# Designing a minibinder against EsiB

The target was EsiB, a bacterial secretory immunoglobulin A-binding protein. Its site was largely helical, with nonpolar side chains bordered by arginines and lysines. All structures and binding outcomes here were predicted computationally, and none was measured.

Target sequence: MRNFMRTTLLACVLSLCPVASGSAGPVEDGTLAFVRGDYATALRLLRPLAEQGDAKAQFNLGVMYVRGAGVPRDHVVAHKWLNLAANRYPASEENWRIKTTKLRKVIATLMTPAQIAEAQRLAREWKPKKK

Starting binder, 94 residues: MKEEEENLELLAIILGALGEPESEEELEKYVKALKEFLKENSPDFKGIDLDKYDDEIKELVKKFGEIAGKEPISEEELEELEEILEKIKEKSKQ

The two are predicted to dock like this:
Amino acid sequence: MRNFMRTTLLACVLSLCPVASGSAGPVEDGTLAFVRGDYATALRLLRPLAEQGDAKAQFNLGVMYVRGAGVPRDHVVAHKWLNLAANRYPASEENWRIKTTKLRKVIATLMTPAQIAEAQRLAREWKPKKK
Amino acid sequence: MKEEEENLELLAIILGALGEPESEEELEKYVKALKEFLKENSPDFKGIDLDKYDDEIKELVKKFGEIAGKEPISEEELEELEEILEKIKEKSKQ
């Protein structure tokens, strides 16, 4: 049994951005709630962070909209959040920027051109909230 | 080795995010999107005629989405997902 691969696989299956070892905080708590299927708690913790521009929170919120986890499924809103996340990862997270961009492209193949244009407009109009 | 792991991670992320299709029409869309992604983005699937494997890909997409949507995912279910990813990887090496 390859324990390192299983931990990584679980994170990938749930489409979770890996959390730095030893970190604690609202993103980590929201991610844990998502893993447990507690989508109400996940949204309560992750949405304010996504609105403040946290790329990991934006990615996770985008995935929740792709799956319809705790929110009605909405590819337009999902594409918006994935777009924002892809532009906000720090340089040390280039791998996740690339993965987020590729997931966004896959989601776009499920959308009409009008839906893509709407998602792009929403991303352009979005502004980070102050803490 | 590192590239193979990153390709499998990305595949799992995409399959997990897509989740369980709600209709046969949606399943066909997921399969099409996955084939396009693999053709463009995964050296492991270079030269593979994915159209030959439509029925197998459908079953893998359905099973992966079903398991990935469970709360929580058991150790046995995680093993099933690993097997699904390994089957996809095996086809890339033929």

Each mutant was built on the best design so far, called the template, and compared with it.

## Helix 1 and its neighbours

The mutant combining Glu6 to Arg in helix 1 with Glu36 to Pro in helix 2 showed poorer predicted binding. The glutamates had only grazed target Asn95 and Thr109, respectively, and neither replacement held a steady contact. Proline may have disturbed its helix, but the two effects could not be separated.

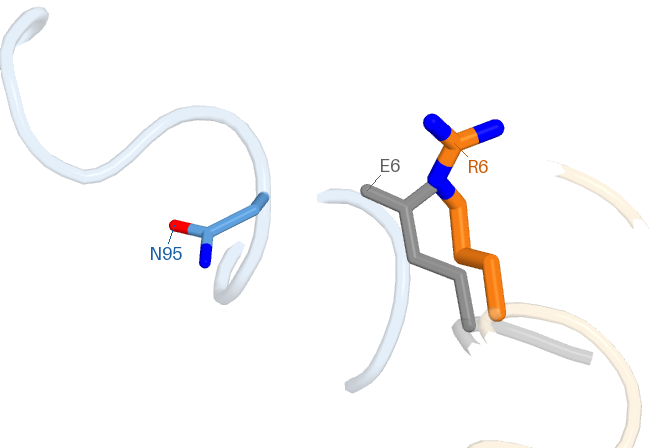
Glu6 to Arg near target Asn95, with the old side chain gray, the new one orange and target residues blue, as in all close-ups. The close-ups each come from a single predicted structure, whose polar contacts are dashed; the text follows the consensus of the predictions, so the two can differ.

Relative to the template, Ile14 to Ala in helix 1 made a poorer predicted binder. Alanine still touched target Val106, as isoleucine had, while binder Leu81 lost target Val13. A methyl group probably covered this nonpolar surface less fully.

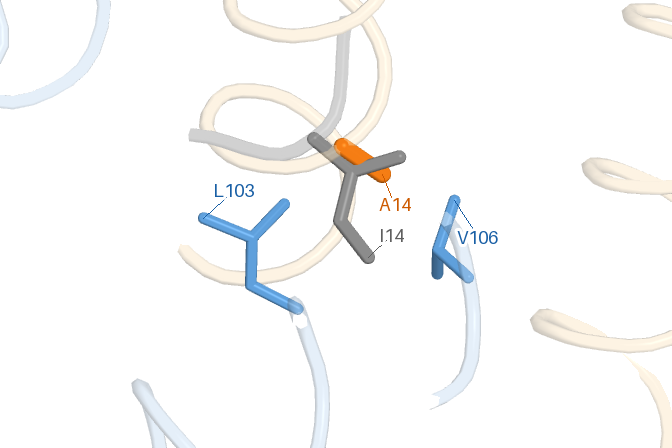
Ile14 to Ala beside target Leu103 and Val106.

Leu18 to Tyr, also in helix 1, greatly weakened predicted binding. Leucine had lain lightly against target Val66, Ile107 and Leu110, whereas the mutant could not be placed reliably on the target. This greasy spot may have had no room for a phenolic ring.

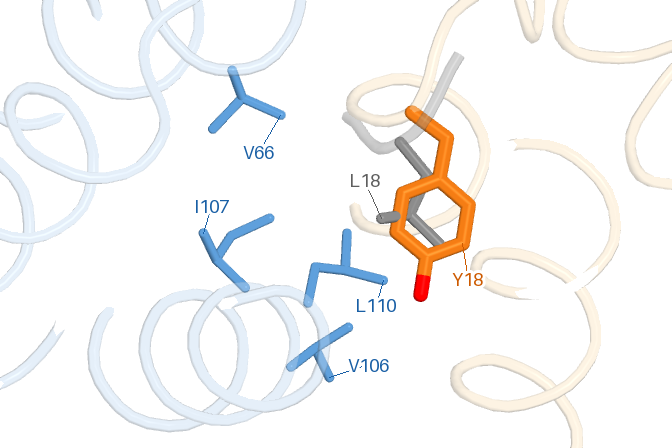
Leu18 to Tyr among target Val66, Val106, Ile107 and Leu110.

Predicted binding with Ile13 to Asn in helix 1 worsened. Isoleucine had rested against target Cys12 and Trp96. Asparagine kept Cys12 and hydrogen-bonded to its backbone, but lost Trp96. Binder Ile14 gained target Leu103, and binder Leu81 lost target Val13. In this mutant, the polar bond apparently did not repay the lost nonpolar packing.

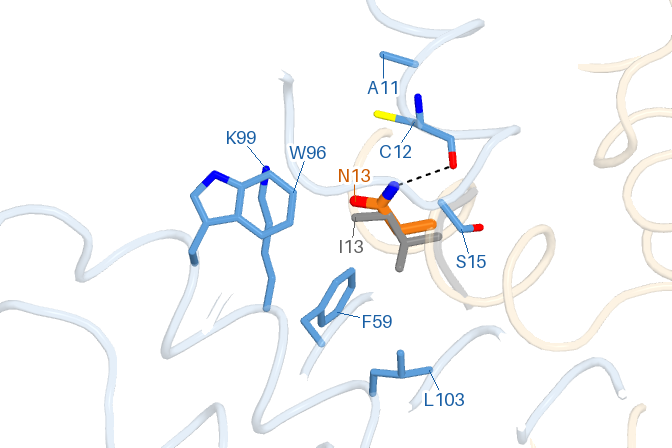
Ile13 to Asn near target Cys12, Phe59, Trp96 and Lys99.

The predicted consequence of Glu6 to Asp with Leu18 to Gln, both in helix 1, was much weaker binding. No dependable pose emerged, so the new contacts were unknown. An amide facing the nonpolar residues around binder position 18 was a plausible cause, although the aspartate could have contributed.

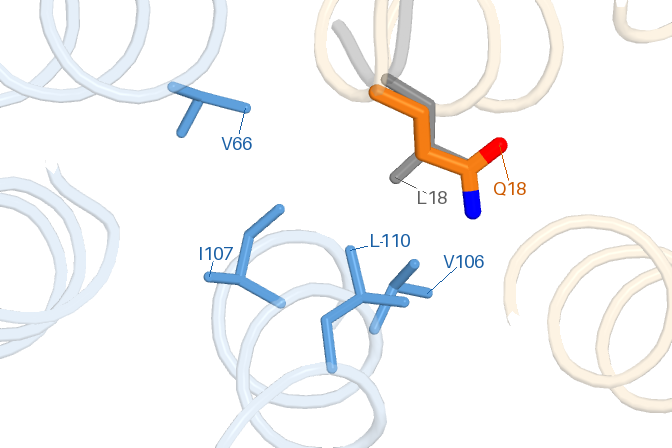
Leu18 to Gln among target Val66, Val106, Ile107 and Leu110.

The mutant pairing Ile13 to Asn with Glu75 to Gly in helix 4 showed essentially unchanged predicted binding. Asn13 gave up target Cys12 and Trp96 and only brushed Lys99, while Gly75 lost the glutamate's salt bridge and backbone hydrogen bond with target Arg6. The binder shifted, bringing its Leu18 onto target Val106. The contacts did not explain why this pair fared better than Asn13 alone, and the template stayed as it was.

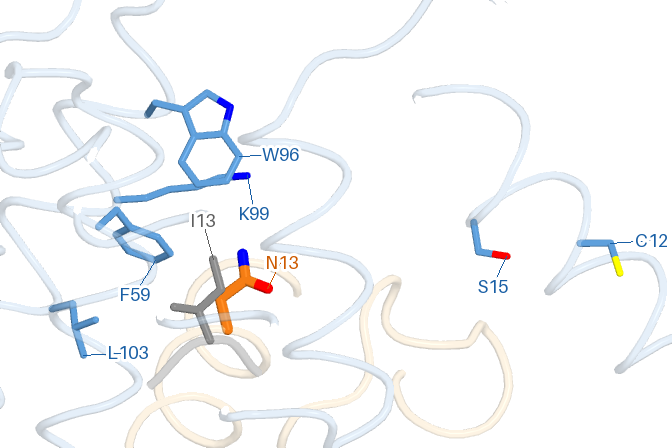
Ile13 to Asn near target Cys12, Trp96 and Lys99.

Relative to the template, Ile13 to Phe made a better predicted binder. Where isoleucine had met target Cys12 and Trp96, the ring reached Val13, Phe59, Trp96 and Lys99. The pose moved, settling binder Ile14 on target Leu103 and binder Leu18 on target Val106, though binder Glu79 lost its salt bridge to target Arg6. The broad ring probably filled this partly aromatic hollow more completely. This mutant became the template.

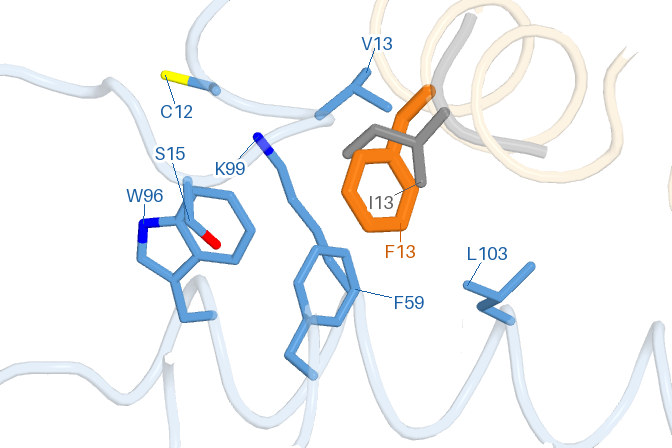
Ile13 to Phe among target Val13, Phe59, Trp96 and Lys99.

## The surface around target Arg67 and Arg73

Ala68 to Glu, in the loop before helix 4, had no appreciable effect on predicted binding. Alanine had made a backbone hydrogen bond with target Arg67, which glutamate scarcely reached, and binder Phe13 lost target Val13. Opposite charges near each other did not guarantee a salt bridge, and the mutation was not kept.

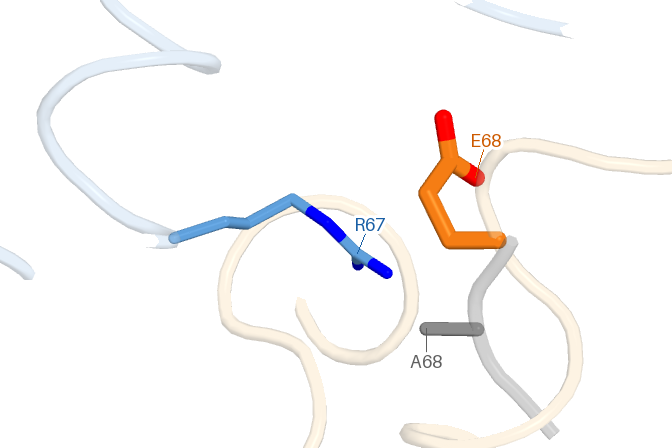
Ala68 to Glu beside target Arg67.

Predicted binding with Ala17 to Phe in helix 1 worsened sharply. The ring kept alanine's contact with target Leu103 and added Ser15, Phe59 and Val63, while binder Glu20 lost its backbone hydrogen bond with target Arg73. Despite the wider contact, the extra bulk probably kept the helix from seating closely.

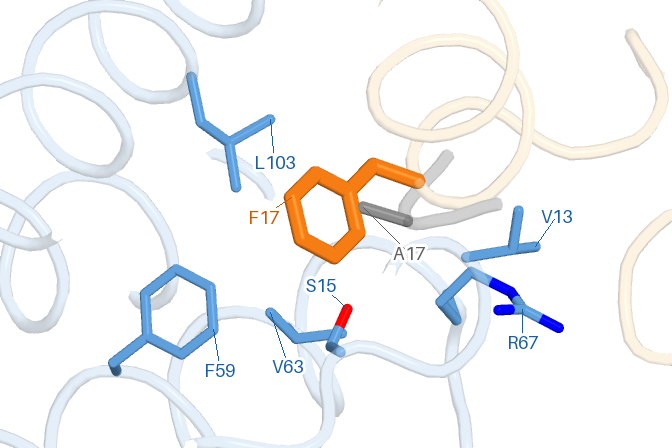
Ala17 to Phe among target Ser15, Phe59, Val63 and Leu103.

The predicted consequence of two loop mutations, Glu22 to Trp and Glu71 to Met, was weakened binding. Tryptophan still leaned on target Arg73 but could not keep the glutamate's salt bridge. Methionine found target Leu14 and Val35, where Glu71 had held no lasting contact in this template. The pose shifted, and the new packing may not have offset the lost charge pair.

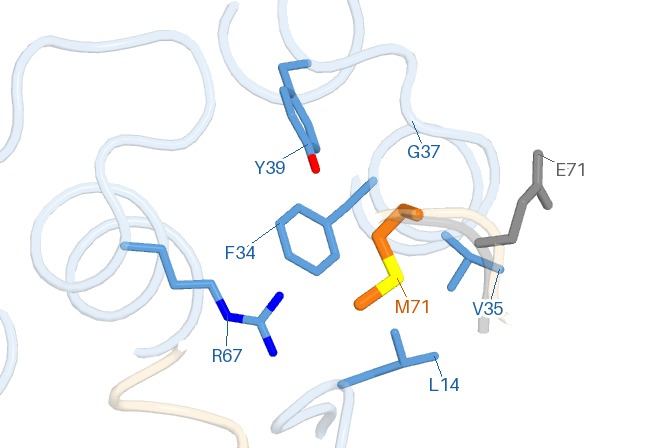
Glu71 to Met near target Leu14, Val35 and Tyr39, with the old binder laid onto the new pose.

The mutant carrying Phe13 to Leu and Glu26 to Val in helix 2 showed poorer predicted binding. Leucine retained target Trp96 and Lys99 and picked up Cys12, but missed Val13 and Phe59. Valine gave up the salt bridge to target Arg73, and binder Leu18 came off target Val106. Either the smaller side chain or the missing charge could have been responsible.

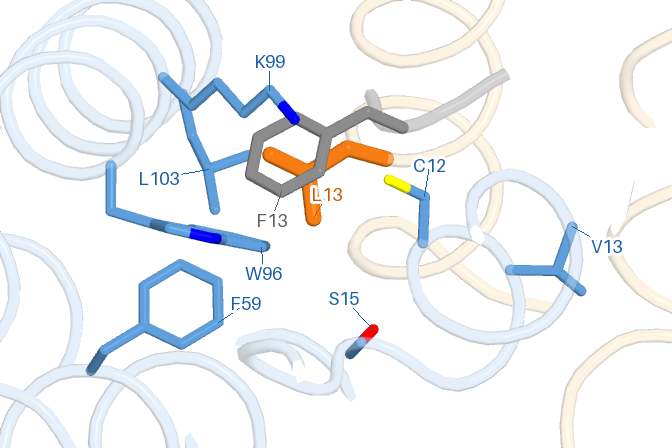
Phe13 to Leu among target Cys12, Phe59, Trp96 and Lys99.

Relative to the template, Ala17 to Asp with Asn41 to Asp in helix 2 made a far poorer predicted binder. In a shifted pose, Asp17 formed a salt bridge with target Arg67, and Asp41 turned a hydrogen bond with target Lys102 into a salt bridge. However, Asp17 also lay against target Val63 and Leu103. Crowding a carboxylate into alanine's nonpolar niche may have cost more than these pairings returned.

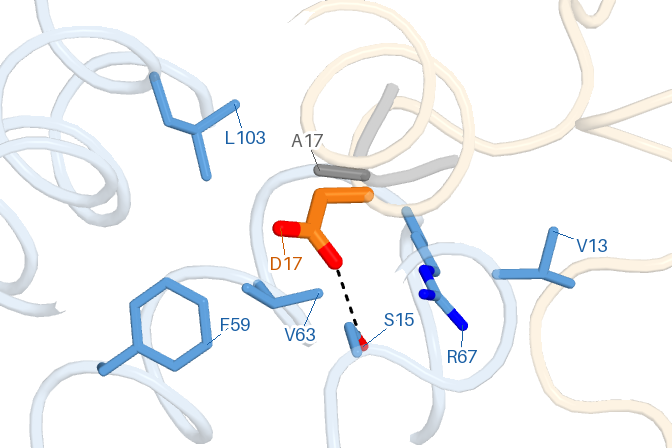
Ala17 to Asp near target Val63, Arg67 and Leu103.

Ala17 to Leu with Ile73 to Tyr, in the loop before helix 4, greatly weakened predicted binding. Leu17 added target Val63 to Leu103, while Tyr73 left target Leu10 and only skimmed Arg67. As the pose moved, binder Ile14 lost target Leu103 and binder Leu18 lost target Val106. Tyrosine's share was unknown, but every larger residue tried at position 17 had fared badly, suggesting limited space.

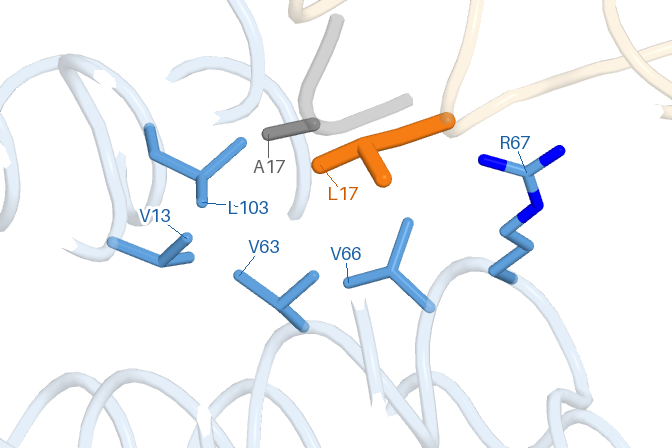
Ala17 to Leu near target Val63, Val66 and Leu103.

Predicted binding with Gly16 to Lys in helix 1 and Glu26 to Asp improved. Glycine had made a backbone hydrogen bond with target Arg67, whereas lysine lightly touched target Leu14, Leu16 and Arg67. The shorter aspartate preserved the salt bridge to target Arg73. The contacts offered no clear explanation, although replacing glycine may have steadied the helix. Both mutations entered the template.

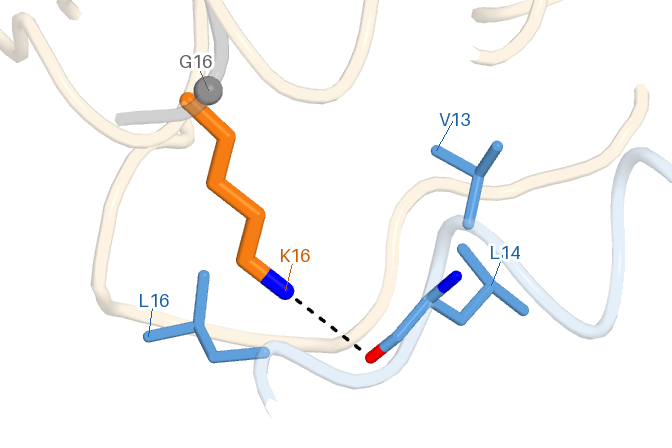
Gly16 to Lys near target Val13, Leu14 and Leu16.

## The rim and the nonpolar patch

The predicted consequence of Ala12 to Val in helix 1 with Asn41 to His was weakened binding. Valine reached target Val13, where alanine had held no steady contact. Histidine stayed against target Lys102 but lost asparagine's hydrogen bond, and binder Leu78 left target Leu10. The lost bond or valine's poorer fit to helical geometry might have accounted for the decline.

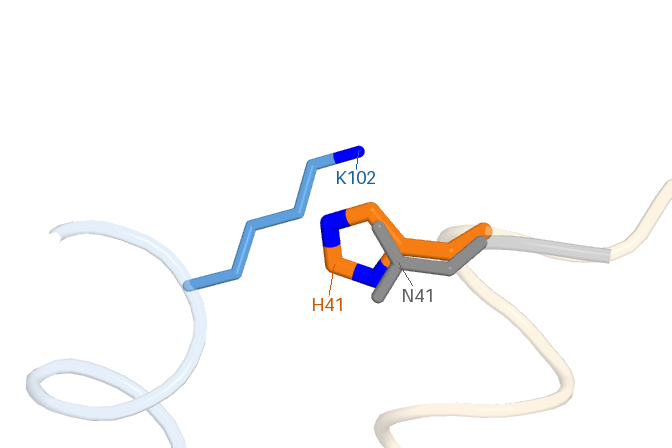
Asn41 to His beside target Lys102.

The mutant with two loop mutations, Glu20 to Gln and Gly69 to Asn, showed better predicted binding. Neither residue at position 20 engaged the target steadily. Gly69 had only grazed target Val35 and Arg67, whereas asparagine hydrogen-bonded to Tyr39 and Arg67. Binder Ala17 also gained a backbone hydrogen bond with target Arg67. The Asn69 amide was the likelier contributor, though it was not tested alone. Both mutations were carried forward.

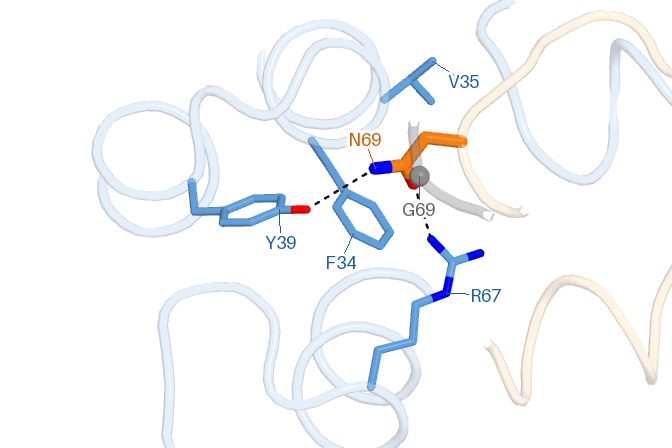
Gly69 to Asn near target Val35, Tyr39 and Arg67.

Relative to the template, Leu18 to Phe made a far poorer predicted binder. The ring kept target Val106 and added Ile107, but the pose shifted, pulling binder Glu9 off target Arg6 and Leu10 and binder Ile14 off target Lys102. Together with the tyrosine and glutamine mutants, this suggested that the spot required leucine's shape as well as its nonpolar character.

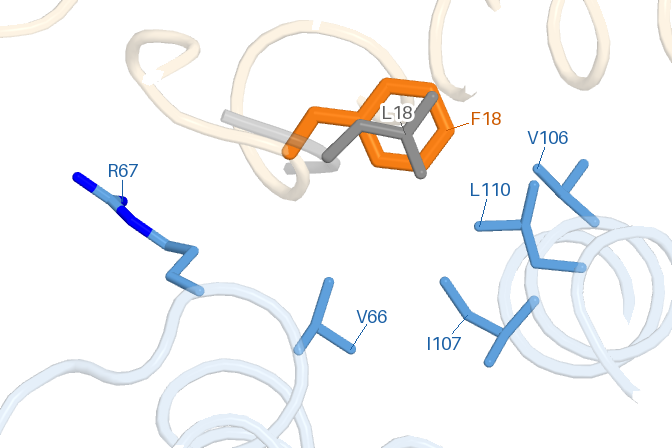
Leu18 to Phe among target Val66, Val106, Ile107 and Leu110.

## The whole interface

The best design combined Ile13 to Phe, Gly16 to Lys, Glu20 to Gln, Glu26 to Asp and Gly69 to Asn. It was predicted to bind far better than the starting design, with a confidently modelled interface.

Final binder: MKEEEENLELLAFILKALGQPESEEDLEKYVKALKEFLKENSPDFKGIDLDKYDDEIKELVKKFGEIANKEPISEEELEELEEILEKIKEKSKQ

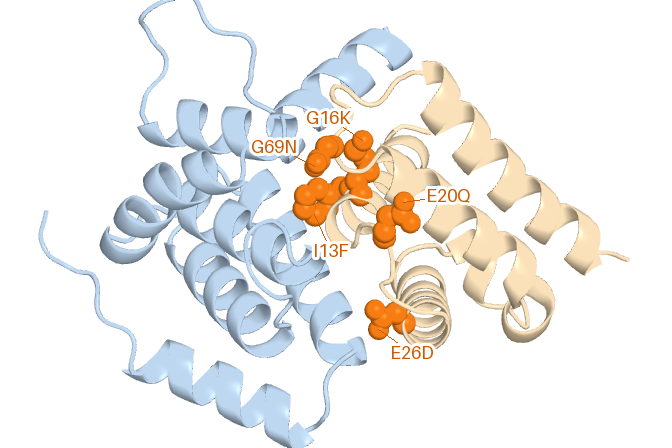
The final complex, with the target pale blue, the binder pale orange and side chains that differ from the start as orange spheres.

The predictions favored a closely fitted nonpolar face on helix 1. Binder position 13 did best with an aromatic ring against target Val13, Phe59 and Lys99. Position 14 suited isoleucine over target Leu103 and Val106, position 17 a small alanine against Leu103, and position 18 leucine on Val106.

Around that core, the favored design placed acids at binder positions 22 and 26 to pair with target Arg73, Asn41 beside target Lys102, and Asn69 between target Tyr39 and Arg67. It also carried lysine in place of glycine at position 16. Evidence for these choices was less direct because they were tested in pairs.

The predictions argued against shrinking binder position 14, enlarging or charging position 17, putting rings or polar groups at position 18, and removing the acids facing target Arg73. Added contacts were a poor guide when they came at the expense of the fit of helix 1.